Mutating an antibody Fv against a bacterial carrier domain

The target was a carrier domain-containing protein from Pseudomonadota, and the sequence used may be just one domain of it. The site was a strongly acidic stretch of loops and short helical segments, with some hydrophobic side chains alongside. All structures and binding effects described here were computed, and none was measured at the bench.

Target sequence: MPLQNQLIEMLAQILQLNASSVIIMDGGTPLLGAIPEFDSMAVVTIITALEERFGFVVDDDEIDASVFETVGSLTVFVEAKLQEG

Starting Fv: VH: EVQLVESGPALVKPTQTLTLTCSFSGFSVSTSGFRASWIRQPPGKALEWLALIEATTSYDYITYSSSLKTRLTISKDTSKSQVVLTMTNMDPVDTATYYCARKGDGDPRLRNILVLWGRGTLVTVSS VL: QPVLTQPPSASGTPGQRVTISCSGSSSKFGRKRVSWYQQVPGTAPKLLIYGNDKRPSGVPDRFSGSKSATSASLAISGLQSEDEADYYCAAADSSVLFGRVFGGGTKLTVL

Modelled complex:
Amino acid sequence: MPLQNQLIEMLAQILQLNASSVIIMDGGTPLLGAIPEFDSMAVVTIITALEERFGFVVDDDEIDASVFETVGSLTVFVEAKLQEG
Amino acid sequence: EVQLVESGPALVKPTQTLTLTCSFSGFSVSTSGFRASWIRQPPGKALEWLALIEATTSYDYITYSSSLKTRLTISKDTSKSQVVLTMTNMDPVDTATYYCARKGDGDPRLRNILVLWGRGTLVTVSS
Amino acid sequence: QPVLTQPPSASGTPGQRVTISCSGSSSKFGRKRVSWYQQVPGTAPKLLIYGNDKRPSGVPDRFSGSKSATSASLAISGLQSEDEADYYCAAADSSVLFGRVFGGGTKLTVL
Repeated sequence: MPLQNQLIEMLAQILQLNASSVIIMDGGTPLLGAIPEFDSMAVVTIITALEERFGFVVDDDEIDASVFETVGSLTVFVEAKLQEG
Repeated sequence: EVQLVESGPALVKPTQTLTLTCSFSGFSVSTSGFRASWIRQPPGKALEWLALIEATTSYDYITYSSSLKTRLTISKDTSKSQVVLTMTNMDPVDTATYYCARKGDGDPRLRNILVLWGRGTLVTVSS
Repeated sequence: QPVLTQPPSASGTPGQRVTISCSGSSSKFGRKRVSWYQQVPGTAPKLLIYGNDKRPSGVPDRFSGSKSATSASLAISGLQSEDEADYYCAAADSSVLFGRVFGGGTKLTVL
């Protein structure tokens, strides 16, 4: 499964998004500030889920609002973390 | 090269609202380009972080220090390459040099680090 | 809320090695990265160290940083008179997403 689709699935589960919202999600879908469920608590939950699923560590200095702007920006961040080894 | 310059009144009376402007030059505007924080420093005292704005394509993310959030508002004016801070109900204890600062670009490890600072502007609050 | 504690002052003579500590009060401090700023009086702060131990371009290698679970240190080797300044540590504020917190600052005097 492509990484972006894995992330959409994870977001849908964590944020409890309905199926009609998930079907239309793509790399351009806005996240932080656009989806009401995607608040600062959701950011913490998503970071924890990413660390557990992919086995990397996220330092607080590595993240800002731009990481969570869209599904695409989050995908790029996760790709970069995976390449760090 | 990016430069930041703070501007605003040197003197404010108690209870008045302070308005400060941070002007950016040498800045290549992008959807993530307006990332600014405000920090203040009372004379002879420590640095205190106040607020940030991170402009994105879809949304401006804004947050404030928890102790001052009811008195602070931060905004941007993209056409003027400016970030604006207002602080209500000024008191003599708010006398400080006010700095704007920008986070790093490019390097992921600098993403949340205040790299470039303006020279600061002194605001005196006096009755 | 995390508090970053620094000694209010430190001193040394030219050529010596001086360390400045920064301790976090929260159990979460161990996962936080620390940055350090130098402030010459009357000027804006300048970034010296980020990511606990990394120097930005243009910062001399006599400045170094380290971090443990409860404390961070800035070390200045080969102390010079121009190192006389205030030094601040900083870290992410765990109570304000993407926010920062600064230590109280350390005034370094070069004797």

HC and LC mark the antibody's heavy and light chains, each numbered sequentially, and residues without either label belong to the target. The site centred on the run from Asp59 to Glu69. Each trial was made on, and compared with, the best design so far, called the reference.

Trial 1 combined HC p.Ser32Gln with HC p.Tyr61Arg, and computed binding went down sharply. HC Ser32 in CDR-H1 had only grazed Glu69, while HC Tyr61 in CDR-H2 had rested against Leu32 and Ala65. A charged arginine may be a poor substitute for a ring on that nonpolar patch, but the variant could not be placed reliably, and the two effects could not be separated.

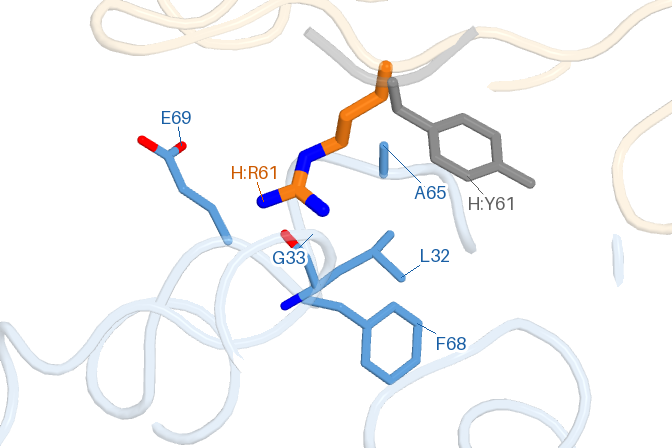
HC p.Tyr61Arg near Leu32, Ala65 and Phe68, overlaid on the earlier pose, with the old side chain gray, the new one orange and target residues blue. In every panel, a dashed line is a polar contact in that particular model; some don't hold up in repeat predictions, and the text doesn't count them.

In trial 2, LC p.Phe98Asn reduced predicted binding. This CDR-L3 phenylalanine had nestled against Ile63, Asp64, Ala65 and Phe68. The variant's pose was uncertain, but a small polar amide probably could not cover that largely hydrophobic surface as the ring had.

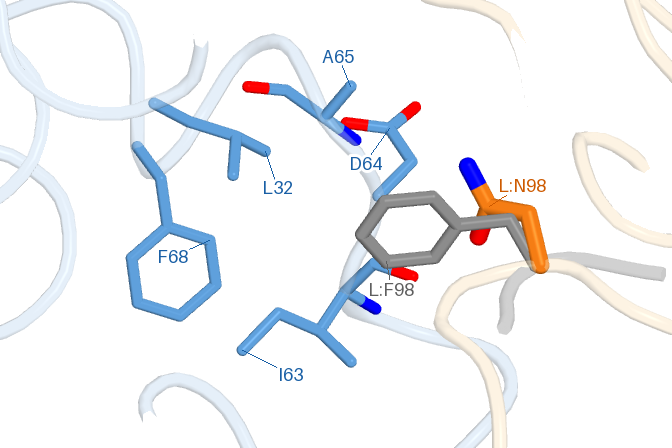
LC p.Phe98Asn with Leu32, Ile63, Asp64, Ala65 and Phe68.

With HC p.Asn112Pro in trial 3, computed binding went down. HC Asn112 in CDR-H3 had made a main-chain hydrogen bond with the backbone of Asp61. Proline, which has no backbone NH, still touched Asp61 but lacked that bond. HC Lys103 replaced HC Arg35 as the salt-bridge partner of Asp64, HC Arg111 left Val67, and LC Phe98 left Phe68, so the cost may have been spread across the interface.

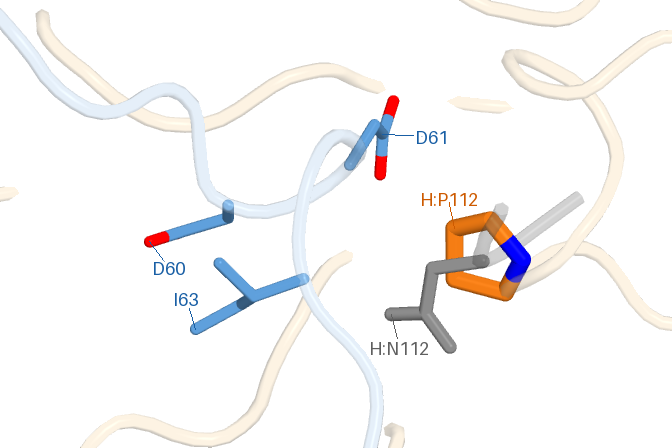
HC p.Asn112Pro beside Asp60, Asp61 and Ile63.

Trial 4 tested LC p.Arg100Tyr, and predicted binding was reduced. The CDR-L3 arginine had formed a salt bridge with Asp61. No dependable pose emerged for the variant, though removing a positive charge opposite this aspartate was a plausible cause.

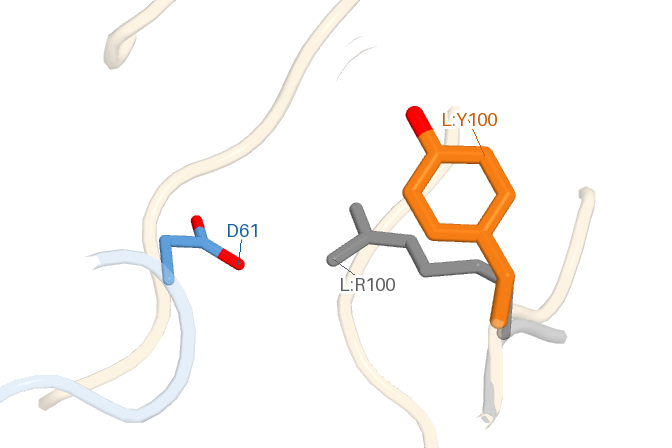
LC p.Arg100Tyr and Asp61.

HC p.Tyr59Gly and HC p.Asn112Ile came together in trial 5, where computed binding went down. HC Tyr59 in CDR-H2 had lain against Gly33, and glycine left no side chain to do so. Isoleucine put a branched, nonpolar group where HC Asn112 had met Asp61. Either could have hurt, and the modelled complex was too uncertain to show new contacts.

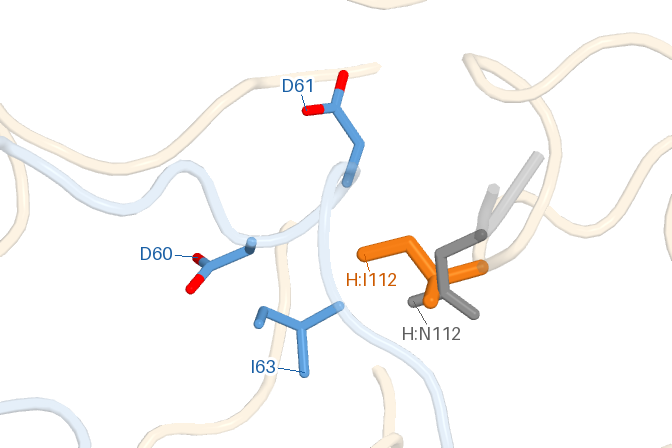
HC p.Asn112Ile near Asp60, Asp61 and Ile63.

Trial 6 paired HC p.Thr57Ser with LC p.Arg100His and reduced predicted binding. In CDR-H2, serine preserved the threonine's hydrogen bonding to Glu69 through both backbone and side chain. Histidine, shorter than arginine and mostly neutral, lost the Asp61 salt bridge and made no lasting contact. Together with trial 4, that made the LC mutation the likelier cause.

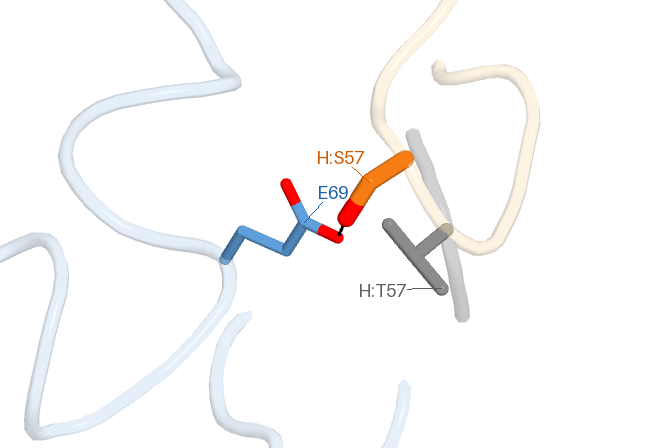
HC p.Thr57Ser next to Glu69.

After LC p.Arg33Val in trial 7, predicted binding was essentially unchanged. The CDR-L1 arginine had lain along Asp59 and formed a salt bridge with it. Valine gave up the charge pair but touched Asp59 and Asp61, and LC Arg31 gained a hydrogen bond to the Val58 backbone. Those contacts may have compensated, or the bridge may have been worth little. The mutation was not kept.

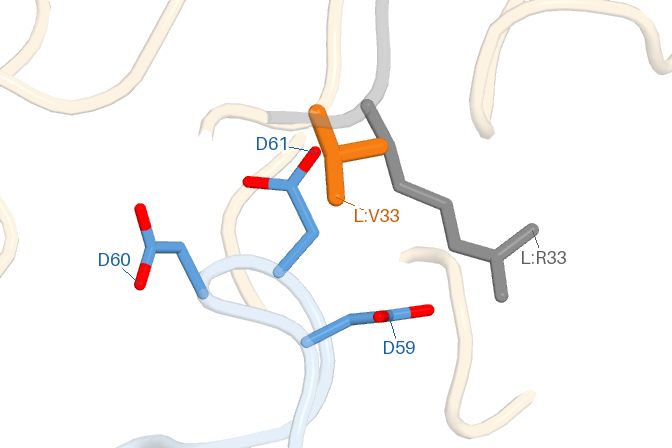
LC p.Arg33Val with Asp59, Asp60 and Asp61.

Trial 8 introduced HC p.Ser32Ile and HC p.Ser58Ala, and computed binding stayed about level. Both serines had been marginal, HC Ser32 brushing Glu69 and HC Ser58 in CDR-H2 brushing Pro30 and Glu69. The isoleucine found no stable contact and the alanine only skimmed Glu69, so little was gained or lost. The starting design remained the reference.

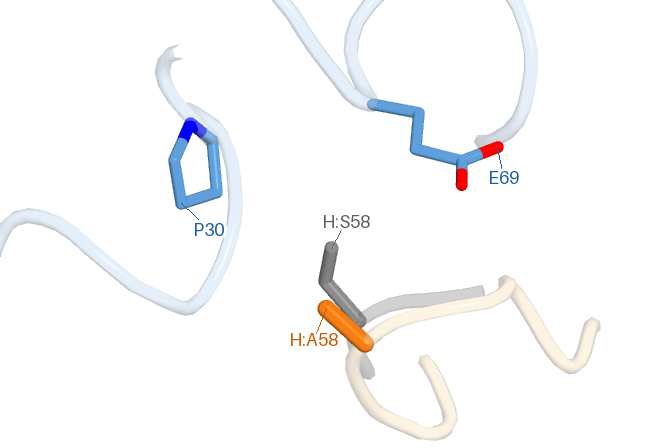
HC p.Ser58Ala near Pro30 and Glu69.

In trial 9, HC p.Ser58Tyr and HC p.Tyr59Ile improved predicted binding. Tyrosine at HC 58 settled against Pro30 and Glu69, which serine had hardly reached. Isoleucine at HC 59 kept the Gly33 contact and added Leu32. Aromatic rings pack well against proline, and aliphatic side chains against leucine, so fuller coverage of this loop was a reasonable explanation, though neither mutation was tested alone. Both were carried forward.

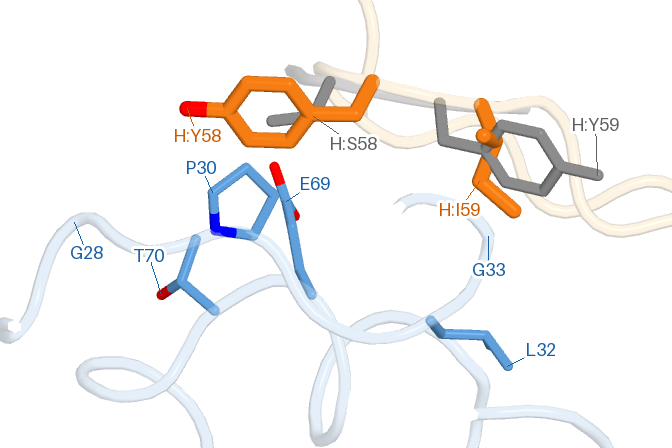
HC p.Ser58Tyr and HC p.Tyr59Ile with Pro30, Leu32, Gly33 and Glu69.

LC p.Lys28Asn, in trial 10, left predicted binding about the same. Neither lysine nor asparagine at this CDR-L1 position made persistent contact with the target, so the charge was apparently too remote to matter much. The reference kept its lysine.

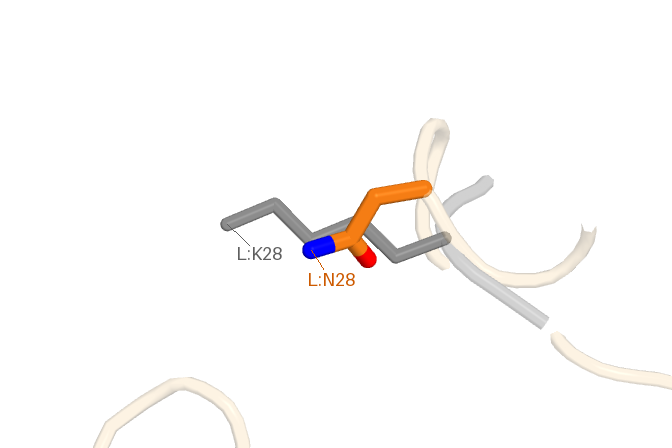
LC p.Lys28Asn, with no target residue close enough to draw.

Trial 11 brought in HC p.Thr56Tyr and HC p.Asn112Tyr, and computed binding went down. HC Thr56 in CDR-H2 had touched Glu69, whereas tyrosine also reached Leu32, Ala65 and Ser66 and hydrogen-bonded to the Ser66 backbone. HC Tyr112 spread along Asp61 to Asp64 but lacked the hydrogen bonds that asparagine made in this reference to the Asp60 and Asp61 backbones.

The pose also shifted. HC Tyr58 reached Gly33, HC Tyr61 reached Ser40 and LC Arg31 reached Val57, but HC Arg35 lost its salt bridge to Asp64 and HC Glu54 lost its hold on Ala65. The bulky rings seemed to have bought extra surface at the expense of well-placed polar interactions.

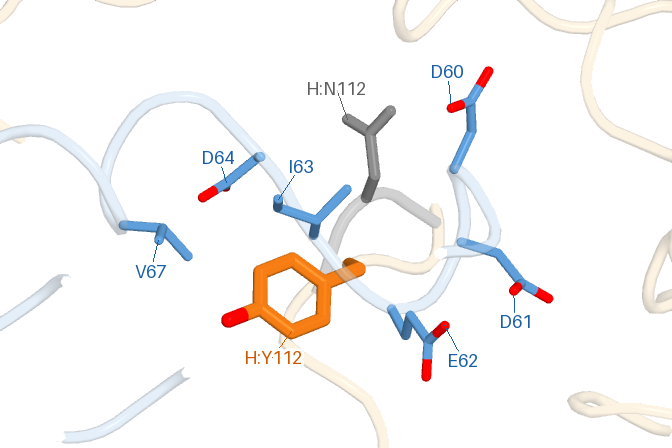
HC p.Asn112Tyr alongside Asp60 through Asp64 and Val67.

With HC p.Ala36Val in trial 12, computed binding went up, and the variant became the reference. Neither side chain at this CDR-H1 position made steady contact with the target, so the contacts did not explain the gain. Better packing within the antibody, next to HC Arg35, was only one possibility.

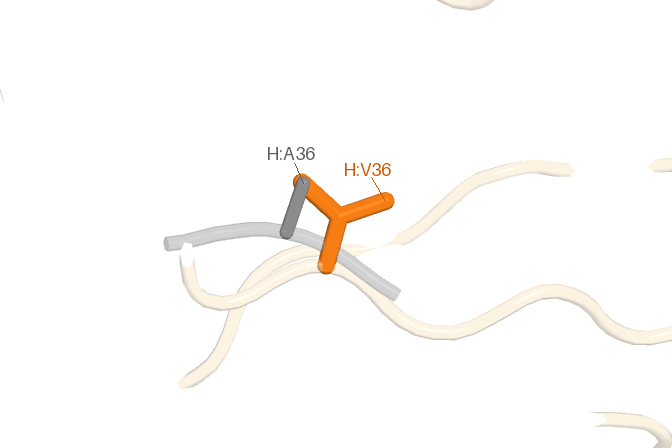
HC p.Ala36Val, with no target residue within drawing range.

Trial 13 combined HC p.Thr56Trp with HC p.Tyr58Ile, and predicted binding was greatly reduced. Tryptophan added Asp64 and Ser66 to the threonine's contacts, by now Ala65 and Glu69. Isoleucine kept Pro30 and Glu69 and made a main-chain hydrogen bond to the latter, but lost Thr70, which HC Tyr58 touched in this reference. HC Thr57 lost a hydrogen bond to Glu69, HC Ile59 left Gly33, and HC Arg111 lost its bond to the Glu62 backbone. Crowding at HC 56, loss of the ring at HC 58, or both may have unsettled the fit.

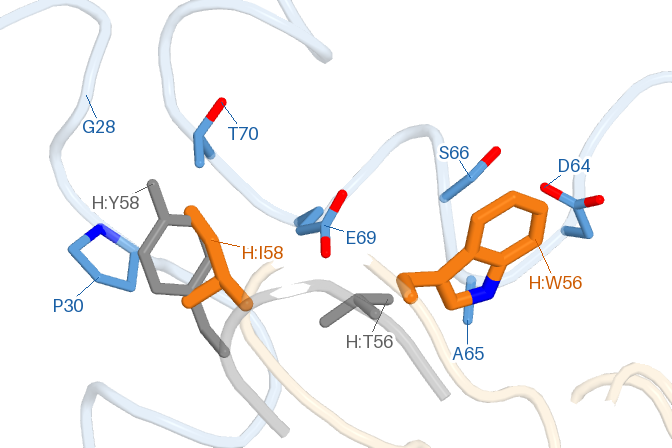
HC p.Thr56Trp and HC p.Tyr58Ile near Pro30, Ala65, Glu69 and Thr70, with the old binder overlaid on the new pose.

Computed binding went down steeply in trial 14, with HC p.Glu54Ala and HC p.Tyr58Leu. HC Glu54 in CDR-H2 had sat close to the like charge of Asp64, but had also hydrogen-bonded to the Ala65 backbone. Alanine removed both the repulsion and the bond, leaving only a faint touch on Ala65. Leucine behaved like the isoleucine in trial 13, holding Pro30 and Glu69 but not Thr70. HC Thr56 also left Ala65, and HC Ile59 left Leu32 and Gly33. CDR-H2 appeared to have loosened, though neither mutation could be singled out.

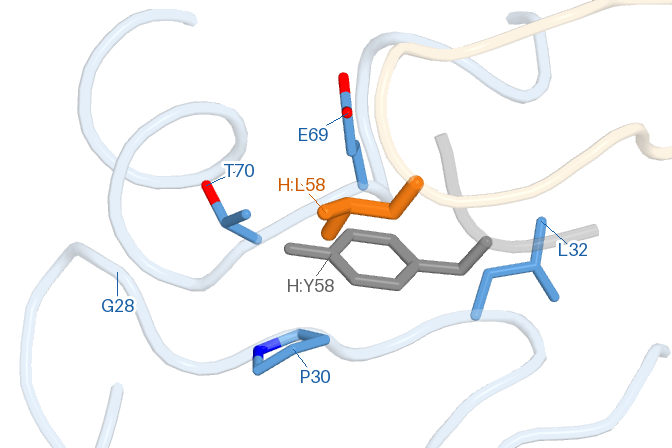
HC p.Tyr58Leu with Pro30, Leu32, Glu69 and Thr70.

Trial 15 made LC p.Arg31Glu and LC p.Arg100Leu, which strongly reduced predicted binding. LC Arg31 in CDR-L1 had formed a salt bridge with Glu51, and LC Arg100 one with Asp61. Neither replacement stayed in contact. LC Lys32 gained a bridge to Asp60, while HC Thr56 left Ala65 and HC Asn112 lost its bond to the Asp60 backbone. Removing positive charge and adding negative charge probably both worked against so acidic a surface.

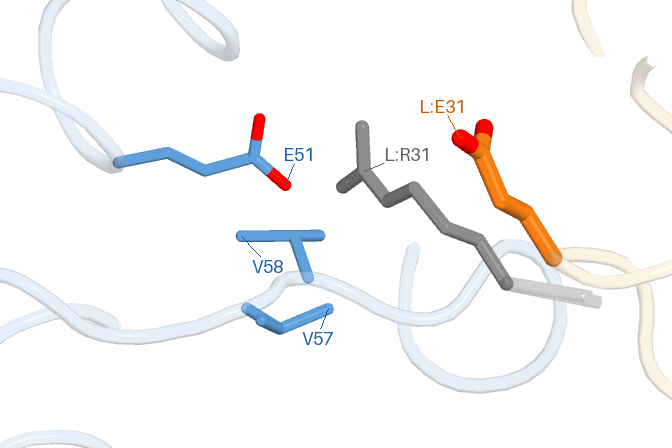
LC p.Arg31Glu near Glu51, Val57 and Val58.

In trial 16, HC p.Thr57Arg and LC p.Ala92Gly improved predicted binding. Where threonine had hydrogen-bonded to Glu69, arginine lay along it and formed a salt bridge. Glycine in CDR-L3 only grazed Asp60, which alanine had pressed against. LC Lys32 gained a salt bridge to Asp60 and HC Glu54 made contact with Asp64, while LC Arg33 lost a contact with Asp61. The new charge pairs were a plausible source of the gain, which belonged to the mutations jointly. Both entered the reference.

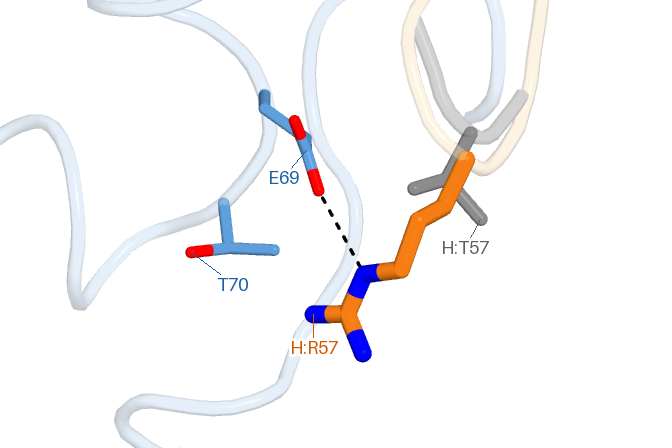
HC p.Thr57Arg beside Glu69 and Thr70.

Trial 17 tested HC p.Pro108Arg, and predicted binding was more or less unchanged. The CDR-H3 proline had only skimmed Asp61 and Glu62. Arginine reached Glu62, Phe77 and Ala80 and formed salt bridges with Glu62 and Glu84. However, it also came near the positive Lys81, and HC Arg111 lost its bond to the Glu62 backbone. Gains and costs may have cancelled, and the proline stayed.

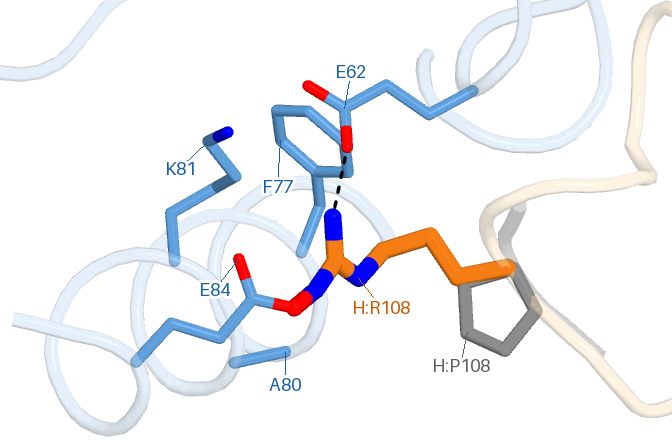
HC p.Pro108Arg among Glu62, Phe77, Ala80, Lys81 and Glu84.

With HC p.Arg57Thr and HC p.Asn112Ser in trial 18, computed binding went down. Restoring threonine traded the Glu69 salt bridge for hydrogen bonds. Serine kept the asparagine's bonds to the Asp60 and Asp61 backbones and added one to the Ile63 backbone, while HC Glu54 lost its contact with Asp64. The missing salt bridge looked the likelier cause, consistent with trial 16, although the serine's own effect was not isolated.

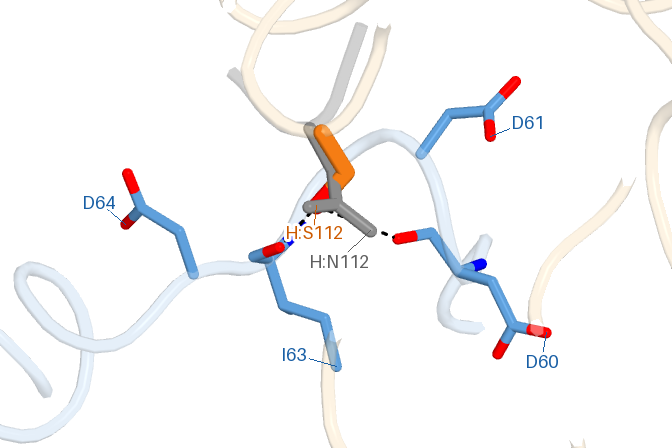
HC p.Asn112Ser with Asp60, Asp61, Ile63 and Asp64.

The best design overall came from trial 16 and carried HC p.Ala36Val, HC p.Thr57Arg, HC p.Ser58Tyr, HC p.Tyr59Ile and LC p.Ala92Gly. Its predicted binding was greatly improved over the start, and its interface was modelled with confidence.

Final Fv: VH: EVQLVESGPALVKPTQTLTLTCSFSGFSVSTSGFRVSWIRQPPGKALEWLALIEATRYIDYITYSSSLKTRLTISKDTSKSQVVLTMTNMDPVDTATYYCARKGDGDPRLRNILVLWGRGTLVTVSS VL: QPVLTQPPSASGTPGQRVTISCSGSSSKFGRKRVSWYQQVPGTAPKLLIYGNDKRPSGVPDRFSGSKSATSASLAISGLQSEDEADYYCAAGDSSVLFGRVFGGGTKLTVL

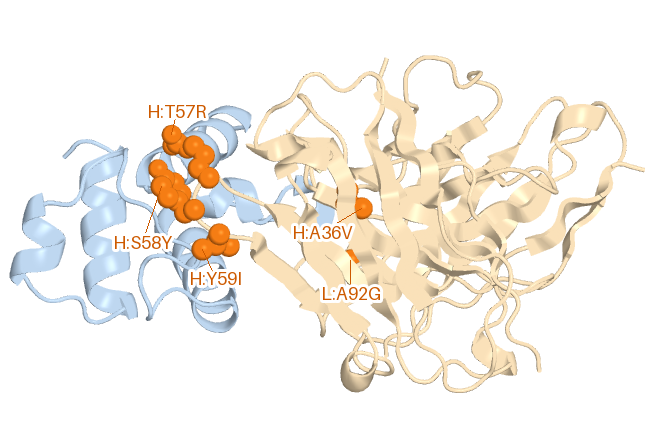
The final complex, with the target pale blue, the binder pale orange and side chains that differ from the start as orange spheres.

Overall, the predictions favored positive side chains placed opposite particular acids: LC Arg100 at Asp61, HC Arg57 at Glu69, HC Arg35 at Asp64, LC Arg31 at Glu51 and LC Lys32 at Asp60. Of these, only LC Arg100 was tested alone. Not every charge pair paid, since the bridge from LC Arg33 was replaceable and those from HC Arg108 brought no net gain.

They also favored aromatic or hydrophobic cover for the nonpolar patches: LC Phe98 on Ile63, Ala65 and Phe68, HC Tyr61 on Leu32 and Ala65, HC Tyr58 on Pro30, and HC Ile59 on Leu32 and Gly33. Valine was preferred to alanine at HC 36, away from the target. The target's backbone was best met by keeping HC Glu54, HC Arg111 and HC Asn112 hydrogen-bonded to it.

The predictions argued against a small polar residue at LC 98, proline at HC 112 and loss of the charge at LC 100. With less certainty, because the mutations came in pairs, they also disfavored large rings at HC 56, bulky residues at HC 112, aliphatic replacements for HC Tyr58 and an acid at LC 31.